The target was a YbgC/FadM family acyl-CoA thioesterase from Actinomycetota.

Target sequence: MPAFTYSLRVRFNECDPQRVAFNANYLTYIDIAITDLYRQHFDDSYAEVMESNGVDVVVAEANLKFLAPARFDEEIEVAITVERLGNTSMEVSSLISRDGEALVTAELRYVFVDIATWEKTPIPAPIRETMAKFGPA

Starting minibinder sequence: SRSARERARELLRRRADLIQELSQRYWRPGELAEITIKLVPSPDPKGKDLYLEGTIDTFNPKTGKTSRKTELVPLPGFRGFHN

Co-folded model of the target and the binder:
């Protein structure tokens, strides 16, 4: 199955004075891409999907490898692959690229928590079923 | 609900800040870098707050030299979660 992809253009305020995107922004770009995945594949917004299932999602671990910089006004593609679905956790990889050139690779471990208690809780079935569609090829 | 959204937004901001801080302190021109951010329990056995543990690994391709630096940053008010 193909990875989910999201395209965006790097904005001026996302860059340092040398027109290079701040490294902190790559995690935000990945978050934006995942939020868009939820919007496209559920009838509701990200927030509504989580609330209706009584959960929230926490990034327990994020690893980013910075290979080459994105620059102001470049179009970048954020690819999302769901590498593994555990009982309470989901492992996601992302490749951020420009015209096929790898810029940043990331690996993220998400943990689902009960919204009221903030204890680990199983991935809700509707979310599990949807995310399974974006597994590795 | 609102509290959960505020916590999620705050955690994203805190992780982004730590990534930027590690980059500014330890990433030198010409180096490649890898950053890992983890949610970890308090290093104080009596502490209840979660912490972010940020590690930056750098590699200089011209010299072959590597470096690893780790910092712990408290997350006041984030409790009850465990890995």
């Amino acid at each position: 199955m193909p990875a989910f992809t999201y395209s965006l253009r790097v904005r001026f305020n996302e860059c340092d004075p040398q027109r290079v995107a701040f490294n902190a922004n790559y995690l935000t770009y990945i978050d934006i891409a995942i939020t868009d995945l939820y919007r496209q594949h559920f009838d509701d917004s990200y927030a509504e999907v989580m609330e209706s299932n009584g959960v929230d999602v926490v990034v327990a671990e994020a690893n980013l490898k910075f290979l080459a910089p994105a620059r102001f006004d470049e179009e970048i593609e954020v690819a999302i692959t769901v590498e593994r679905l555990g009982n309470t956790s989901m492992e996601v990889s992302s490749l951020i690229s420009r015209d096929g050139e790898a810029l940043v690779t990331a690996e993220l471990r998400y943990v689902f928590v009960d919204i009221a208690t903030w204890e680990k809780t199983p991935i809700p079935a509707p979310i599990r079923e949807t995310m399974a569609k974006f597994g590795p090829a | 609900s609102r509290s959960a959204r505020e916590r999620a937004r705050e955690l994203l901001r805190r992780r982004a800040d730590l990534i930027q801080e590690l980059s500014q302190r330890y990433w030198r021109p010409g180096e490649l870098a890898e950053i890992t951010i983890k949610l970890v329990p308090s290093p104080d056995p009596k502490g209840k707050d979660l912490y972010l543990e940020g590690t930056i690994d750098t590699f200089n391709p011209k010299t072959g030299k590597t470096s690893r630096k780790t910092e712990l940053v408290p997350l006041p008010g984030f409790r009850g979660f465990h890995n």

All structures and binding changes here were computed by a prediction model, not measured.

## Design 1

Let's begin with R7K/E34Q/K38R/F81A in the binder. R7, in the first helix, and F81, in the tail loop, touched the target's W118, with F81 also reaching V111, V113 and K120. On the first strand, E34 made a salt bridge with the target's K65, and K38 lay against its E61.

The modelled interaction was essentially unchanged, so the starting design remained the running best. K7 and A81 lost touch with the target, and Q34 gave up the salt bridge but still hydrogen-bonded to its N63. The lost contacts seemed dispensable here.

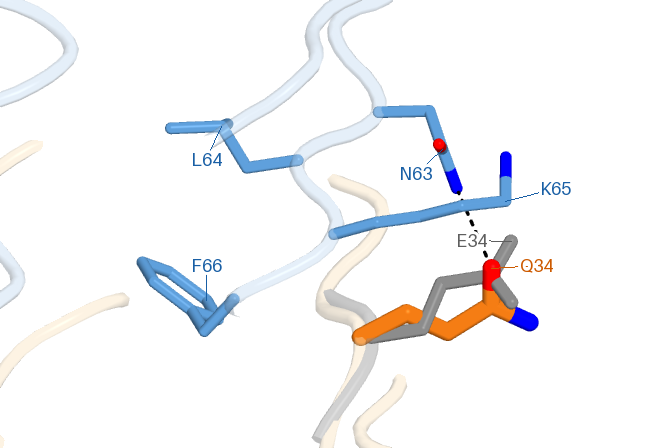
E34Q beside the target's N63, K65 and F66, with the old side chain gray, the new one orange and target residues blue. Throughout, dashed lines are the polar contacts of just the one model drawn; some don't hold up in repeat predictions, and the text doesn't count them.

## Design 2

Next came I19L/I35V/K38I/L39F. The helix residue I19 rested on the target's N23, A24 and L27. The other three belonged to the first strand, which paired backbone to backbone with the target: I35 touched F66, K38 touched E61 and L39 touched A60.

This was a poorer predicted binder, and it was dropped. Each new residue kept its partners, and L19 also reached the target's F66, so the contacts did not explain the decline.

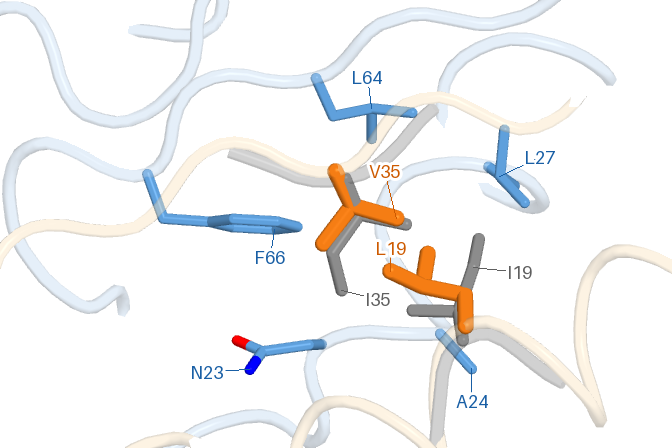
I19L and I35V with the target's N23, A24, L27, L64 and F66.

## Design 3

In A4F/L32I/E34D/L50R, the original A4 sat against the target's I115, and E34 paired with its K65. The binder's L32 only grazed the target's F66 and L67, and L50, on the second strand, grazed W118.

The prediction came out level, leaving the running best in place. The bulky F4 settled on another target patch, Y46, A47, M50 and D56, while D34 preserved the salt bridge. One patch may simply have substituted for the other.

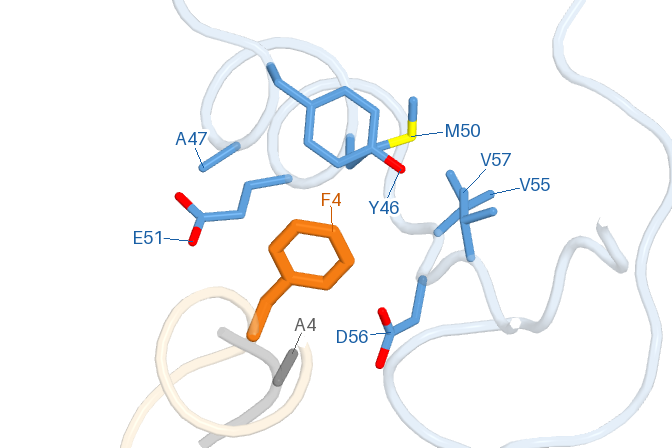
A4F with the target's Y46, A47, M50 and D56.

## Design 4

A4V/L12F/R15T/H82K lay mostly in the first helix. A4 touched the target's I115, L12 its L27 and D31, and R15 its L27 and V59. In the tail, H82 made a backbone hydrogen bond to the target's K120.

The modelled interaction got stronger, and this became the running best. V4 extended to the target's W118 and F12 to its T28, while T15 kept L27 and K82 lost the hydrogen bond. The binder's R5 also gained a salt bridge with the target's D56. Fuller hydrophobic packing along the helix plausibly helped, though no single change could claim the credit.

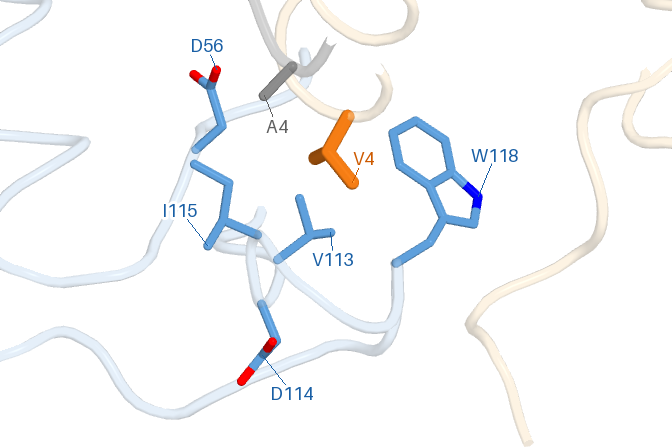
A4V with the target's D56, V113, I115 and W118.

## Design 5

From there we move to V4A/L11I/Q24E/F81M. V4 contacted the target's I115 and W118, L11 its V58, and F81 its V58, V113, W118 and K120. The binder's Q24 had no lasting partner.

Together the changes were predicted to be harmless, but were not kept. A4 and M81 held the same partners, and I11 added the target's W118. Methionine, flexible and nonpolar, apparently covered that surface about as well as a ring.

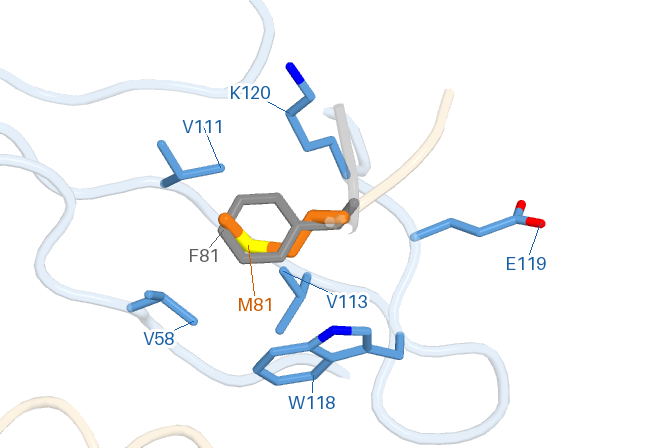
F81M with the target's V58, V113, W118 and K120.

## Design 6

R7K/E34K/F78L/R79Y included a charge reversal at E34, which had bonded to the target's N63 and K65. R7 and the tail's F78 leaned on the target's W118, and R79 hydrogen-bonded to it through the backbone.

Predicted binding held steady, and the running best stayed. All three contacts with W118 survived, while K34 lost its polar bonds and merely lay against the target's K65. Tolerating lysine beside lysine suggested that the salt bridge contributed little.

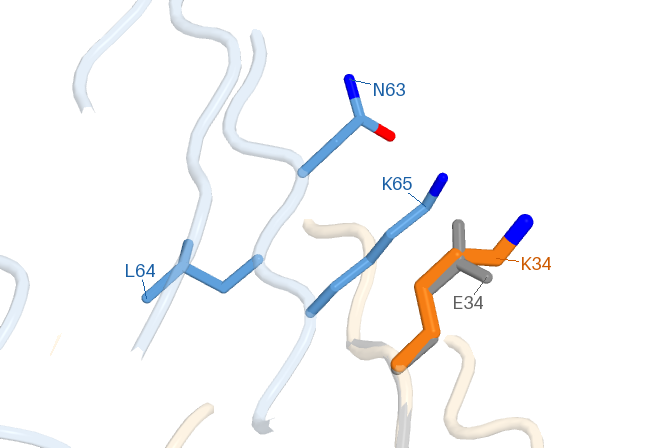
E34K with the target's N63, L64 and K65.

## Design 7

Now consider W27F/I37V/F81M/K82H. The binder's W27, in the loop after the first helix, touched the target's N23 and F66, and I37 paired with the backbone of its A62. F81 covered the patch around the target's W118, while K82 brushed K120.

The design came out neither ahead nor behind in the prediction and was set aside. F27 retained only the target's F66, and V37 and M81 kept their predecessors' contacts. Smaller nonpolar side chains seemed sufficient at these sites.

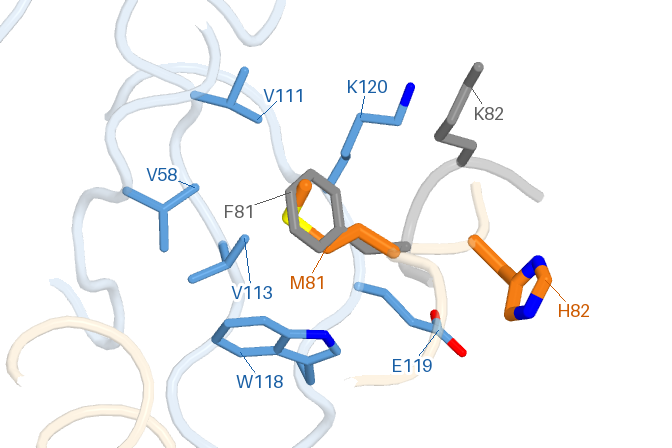
F81M and K82H with the target's V113, W118, E119 and K120.

## Design 8

V4I/F78S/R79E/K82L centred on the target's W118. V4 and F78 rested against it, R79 made a backbone hydrogen bond to it, and K82 only skimmed nearby K120.

The modelled interaction hardly moved, nor did the running best change. S78 and E79 let go of the target, but L82 paired with the backbone of its W118 and touched V111 and K120, while I4 added A116. The tail appeared able to trade one grip for another.

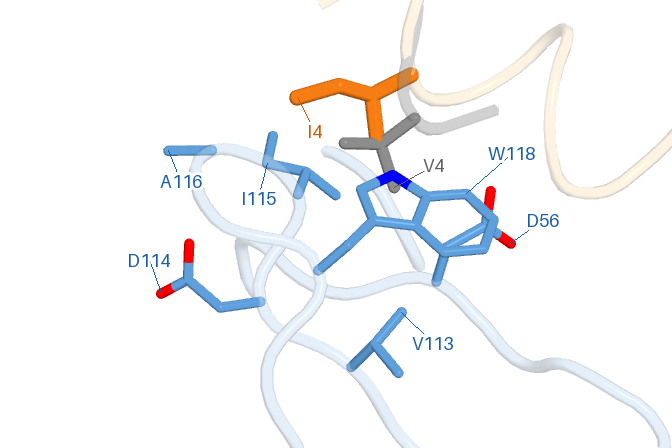
V4I with the target's I115, A116 and W118.

## Design 9

The next design was L11I/Q20E/W27L/F78I. L11 touched the target's V58, and Q20, in the same helix, touched F22 and hydrogen-bonded to the backbone of N23 and A24. W27 lay on the target's N23 and F66, and F78 on its W118.

This set was predicted to improve binding and became the running best. I11 spanned the target's V58 and W118, and E20 kept the same bonds, possibly suiting backbone NH groups better as a carboxylate. The binder's L27 and I78 made only faint contact, while its G80 and K82 gained backbone bonds to W118. Since L11I had already appeared without a net gain, the combination may have mattered.

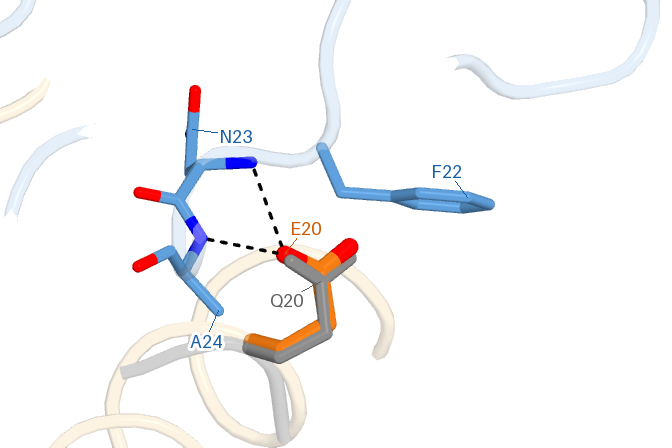
Q20E with the target's F22, N23 and A24.

## Design 10

V4E/R5K/A33L/G80L touched helix, strand and tail. V4 sat on the target's I115 and W118, and R5 formed salt bridges with its E51 and D56. A33 and G80 made backbone bonds to the target's F66 and W118, respectively.

The modelled interaction got weaker, so the changes were discarded. E4 and K5 barely reached the target, and L80 lost contact, although L33 added packing on F66. A charge at a hydrophobic site, or the loss of glycine's flexibility in the tail, could have been responsible.

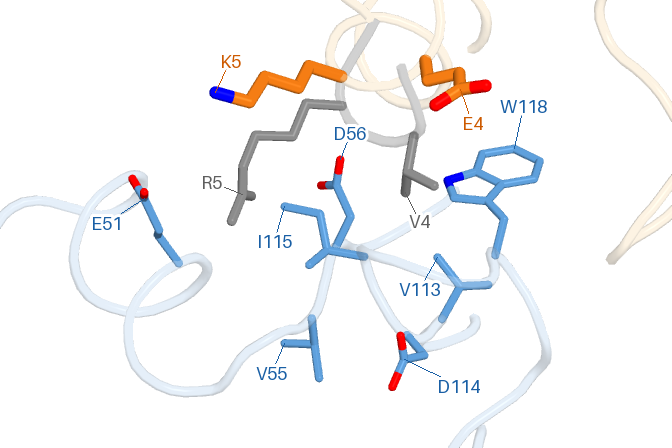
R5K and V4E with the target's E51, D56, I115 and W118.

## Design 11

With L27F/E34R/I35Y/K38R we return to the strand, where E34 contacted the target's N63 and K65, I35 its L64 and F66, and K38 its E61. The binder's L27 just brushed the target's N23.

It was an equally good predicted binder and was not adopted. F27 reached the target's F66, and R34 lost the hydrogen bond to N63. Y35 kept its backbone pairing and hydrogen-bonded to the target's N23, while the binder's S23 lost its own bond there, perhaps an even exchange.

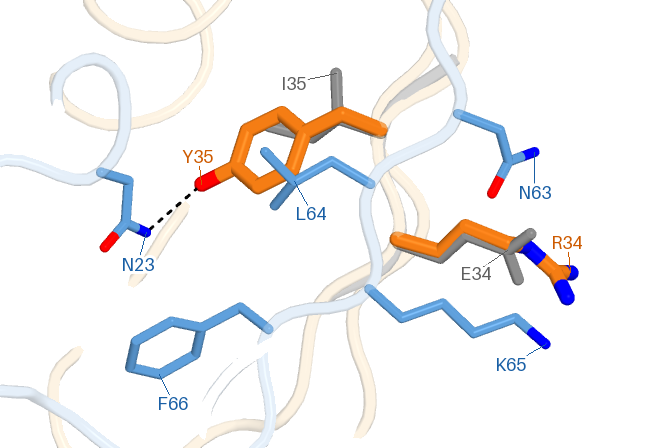
I35Y and E34R with the target's N23, N63, L64 and K65.

## Design 12

I11V/A16Y/L39Y/K82Y brought in three tyrosines. I11 had spanned the target's V58 and W118, A16 had grazed A24 and L27, and L39 had rested on A60. K82 had touched the target's T117 and paired with W118.

The design came out behind in the prediction and was dropped. Y16 gained a hydrogen bond to the target's N25, and Y39 one to the backbone of V59. However, V11 no longer reached W118, Y82 detached, and the neighbouring G80 and N83 lost their hydrogen bonds. Loosening around the target's W118 may have outweighed the gains.

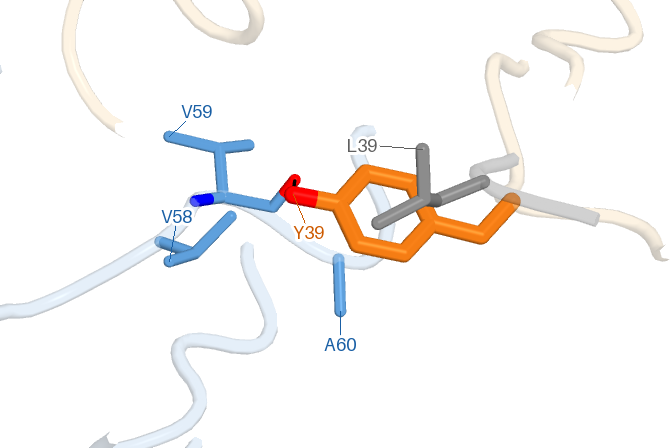
L39Y with the target's V58, V59 and A60.

## Design 13

Then came R5K/I19V/E20R/L32F. R5 paired with the target's E51 and D56, I19 touched its N23, A24 and L27, E20 bonded to the backbone of N23 and A24, and L32 touched L67.

The net effect was predicted to be harmless, and the running best stood. K5 and R20 lost their polar bonds, V19 kept the target's N23 and A24, and F32 kept L67. Neither R5's salt bridges nor E20's hydrogen bonds therefore looked essential.

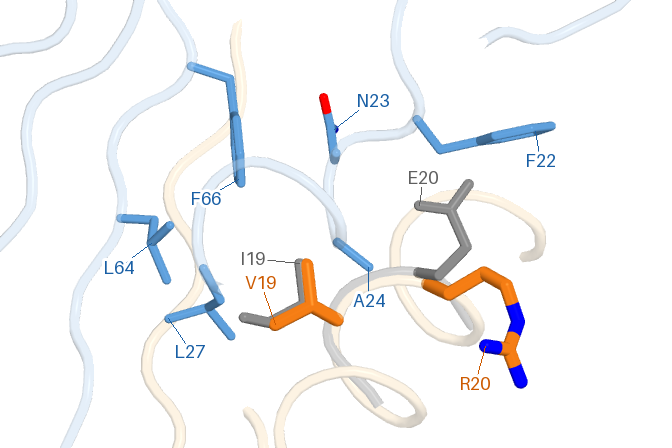
I19V and E20R with the target's F22, N23, A24 and L27.

## Design 14

In L32D/T36N/I37V/K82N, the strand's L32 had touched the target's L67, T36 had hydrogen-bonded to N63, and I37 had paired with A62. K82 had contacted the target's T117 and W118.

The prediction showed no real difference, so nothing carried forward. D32 lost the target's L67, N36 switched its hydrogen bond to E61, and N82 added one to the backbone of T117. V37 and N82 preserved their backbone pairing, which may have mattered more than the side chains.

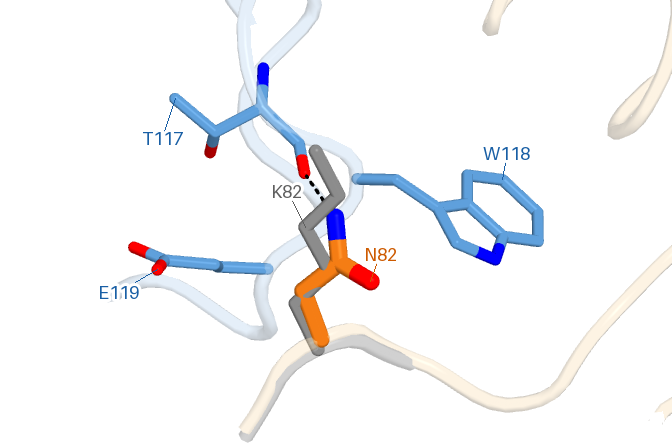
K82N with the target's T117, W118 and E119.

## Design 15

A16L/I19L/I35E/I37V involved both helix and strand. A16 grazed the target's A24 and L27, and I19 rested on those and N23. I35 and I37 paired with the target's L64 and A62, with I35 also touching F66.

Modelled binding stayed about the same, as did the running best. L16 made fuller contact with the target's A24 and L27, and L19 exchanged N23 for L64. Even the charged E35 kept the pairing and the F66 contact, again suggesting that the strand relied largely on its backbone.

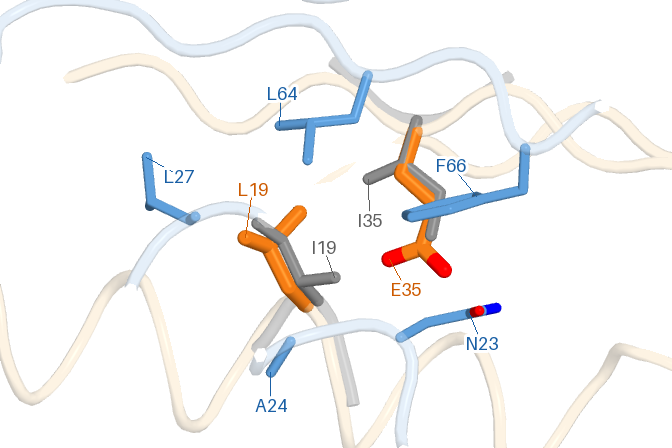
I19L and I35E with the target's A24, L27, L64 and F66.

## Design 16

I11S/I19A/I78Y/F81Y shrank two helix residues and enlarged two in the tail. I11 contacted the target's V58 and W118, and I19 its N23, A24 and L27. I78 skimmed the target's W118, while F81 covered it along with V58, V113 and K120.

The modelled interaction got much weaker, and the design was discarded. Both tyrosines lay against the target's W118, but S11 and A19 scarcely reached the target. Stripping hydrophobic bulk from the helix was the likeliest cause, though it was not tested alone.

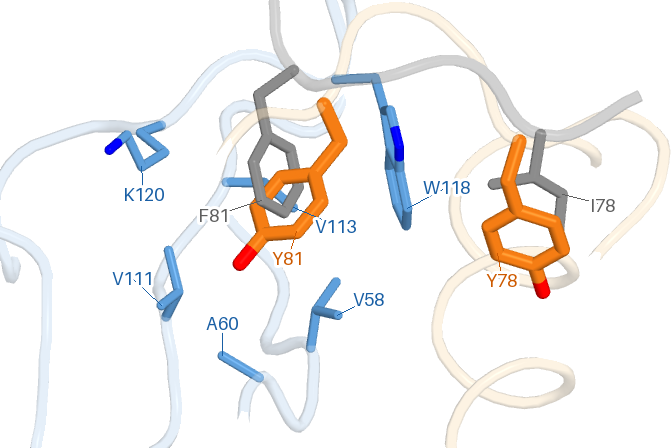
F81Y and I78Y with the target's V111, V113, W118 and K120.

## Design 17

A8Y/I11R/T15L/I19Q all fell in the first helix. A8 hovered near the target's D56, V57 and V58, I11 rested on V58 and W118, and T15 and I19 both touched its L27.

The changes were predicted to impair binding and were not kept. Y8 hydrogen-bonded to the target's D31, R11 made a salt bridge with D56, L15 moved to V59, and Q19 bonded to the backbone of N23. Meanwhile, the binder's positions 4 and 11 lost W118, and R5 lost its salt bridges. The new polar bonds seemingly could not replace hydrophobic packing.

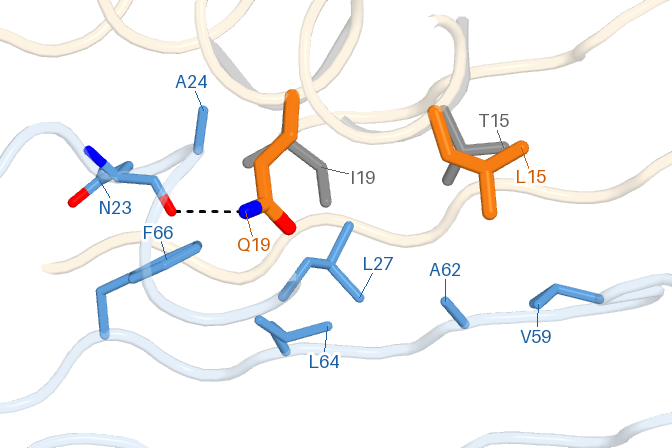
I19Q and T15L with the target's N23, L27, V59 and F66.

## Design 18

We turn to F12V/A16S/A33E/I37H. F12 lay across the target's L27, D31 and V59, with A16 just reaching A24 and L27. A33 and I37 paired with the target's F66 and A62.

This was a far poorer predicted binder and was dropped. The strand pairing survived, with E33 adding a hydrogen bond to the target's N23 and H37 pressing on A62. But V12 lost contact, and the binder's I11 came off V58. A gap under the helix, or polar histidine in a nonpolar setting, might explain the fall.

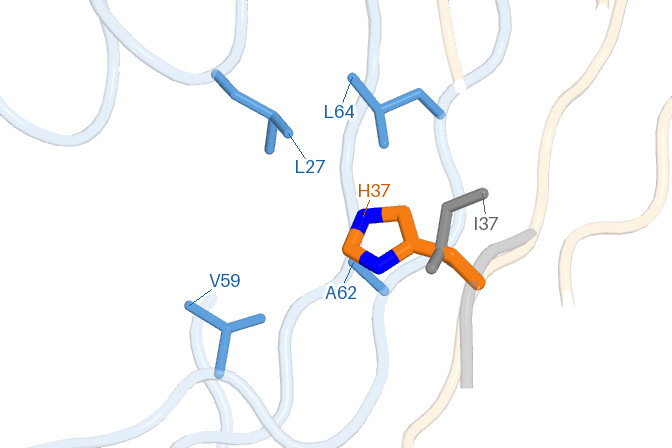
I37H with the target's L27, V59, A62 and L64.

## Design 19

In F12R/A16K/S23A/A33S, F12 had covered the target's L27, D31 and V59, and A16 had grazed A24 and L27. The binder's S23 had hydrogen-bonded to the target's N23, and A33 had paired with F66.

The design drew level in the prediction, and the running best remained. R12 hydrogen-bonded to the backbone of the target's V57, while K16 lay on L27 and T28 and made a salt bridge with D31. A23 lost its hydrogen bond, and S33 kept the pairing. These long side chains may have made up for the missing ring.

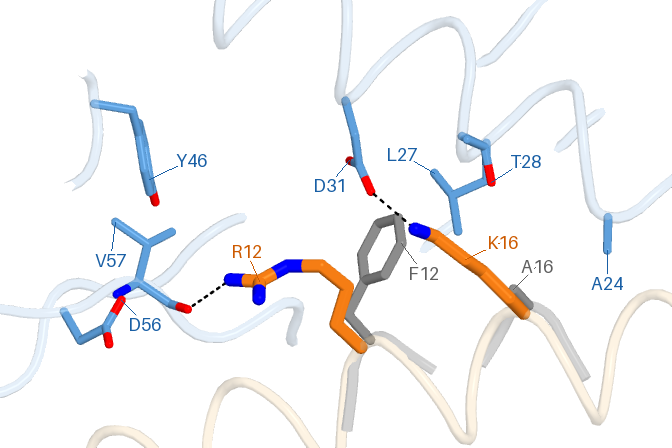
F12R and A16K with the target's L27, T28, D31 and V57.

## What the predictions favored

The overall best was design 9, which carried A4V/L11I/L12F/R15T/Q20E/W27L/F78I/H82K and was a far better predicted binder than the start.

Final sequence: SRSVRERAREIFRRTADLIEELSQRYLRPGELAEITIKLVPSPDPKGKDLYLEGTIDTFNPKTGKTSRKTELVPLPGIRGFKN

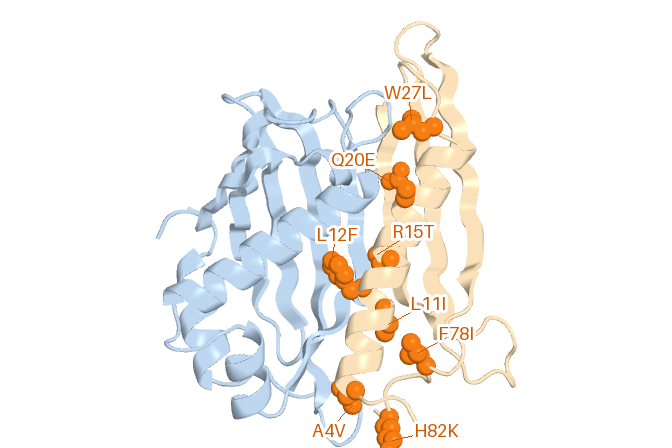
The final complex, with the target pale blue, the binder pale orange and side chains that differ from the start as orange spheres.

So what did this target want? Because changes always came in groups, each preference is an inference. The predictions favored a strand, binder residues 33 to 39, paired with the target's backbone at A60, A62, L64 and F66. Side chains at 34, 35, 36 and 38 could vary, and the salt bridge to the target's K65 was optional. Isoleucine or valine suited 37 and leucine suited 39, whereas histidine at 37 and aromatics at 39 appeared only in poorer predicted binders.

The first helix supplied much of the hydrophobic contact. The predictions favored a nonpolar residue at 4 by the target's I115, isoleucine at 11 across V58 and W118, and isoleucine, leucine or valine at 19 by N23 and A24. Position 12 suited phenylalanine over the target's L27 and V59, although arginine was tolerated alongside lysine at 16. The tail worked with backbone bonds to the target's W118 and K120, glycine at 80, and phenylalanine or methionine at 81.

Above all, the predictions argued against small or polar residues at binder positions 11 and 19, against shrinking 12, and against trading the helix's hydrophobic packing for extra hydrogen bonds.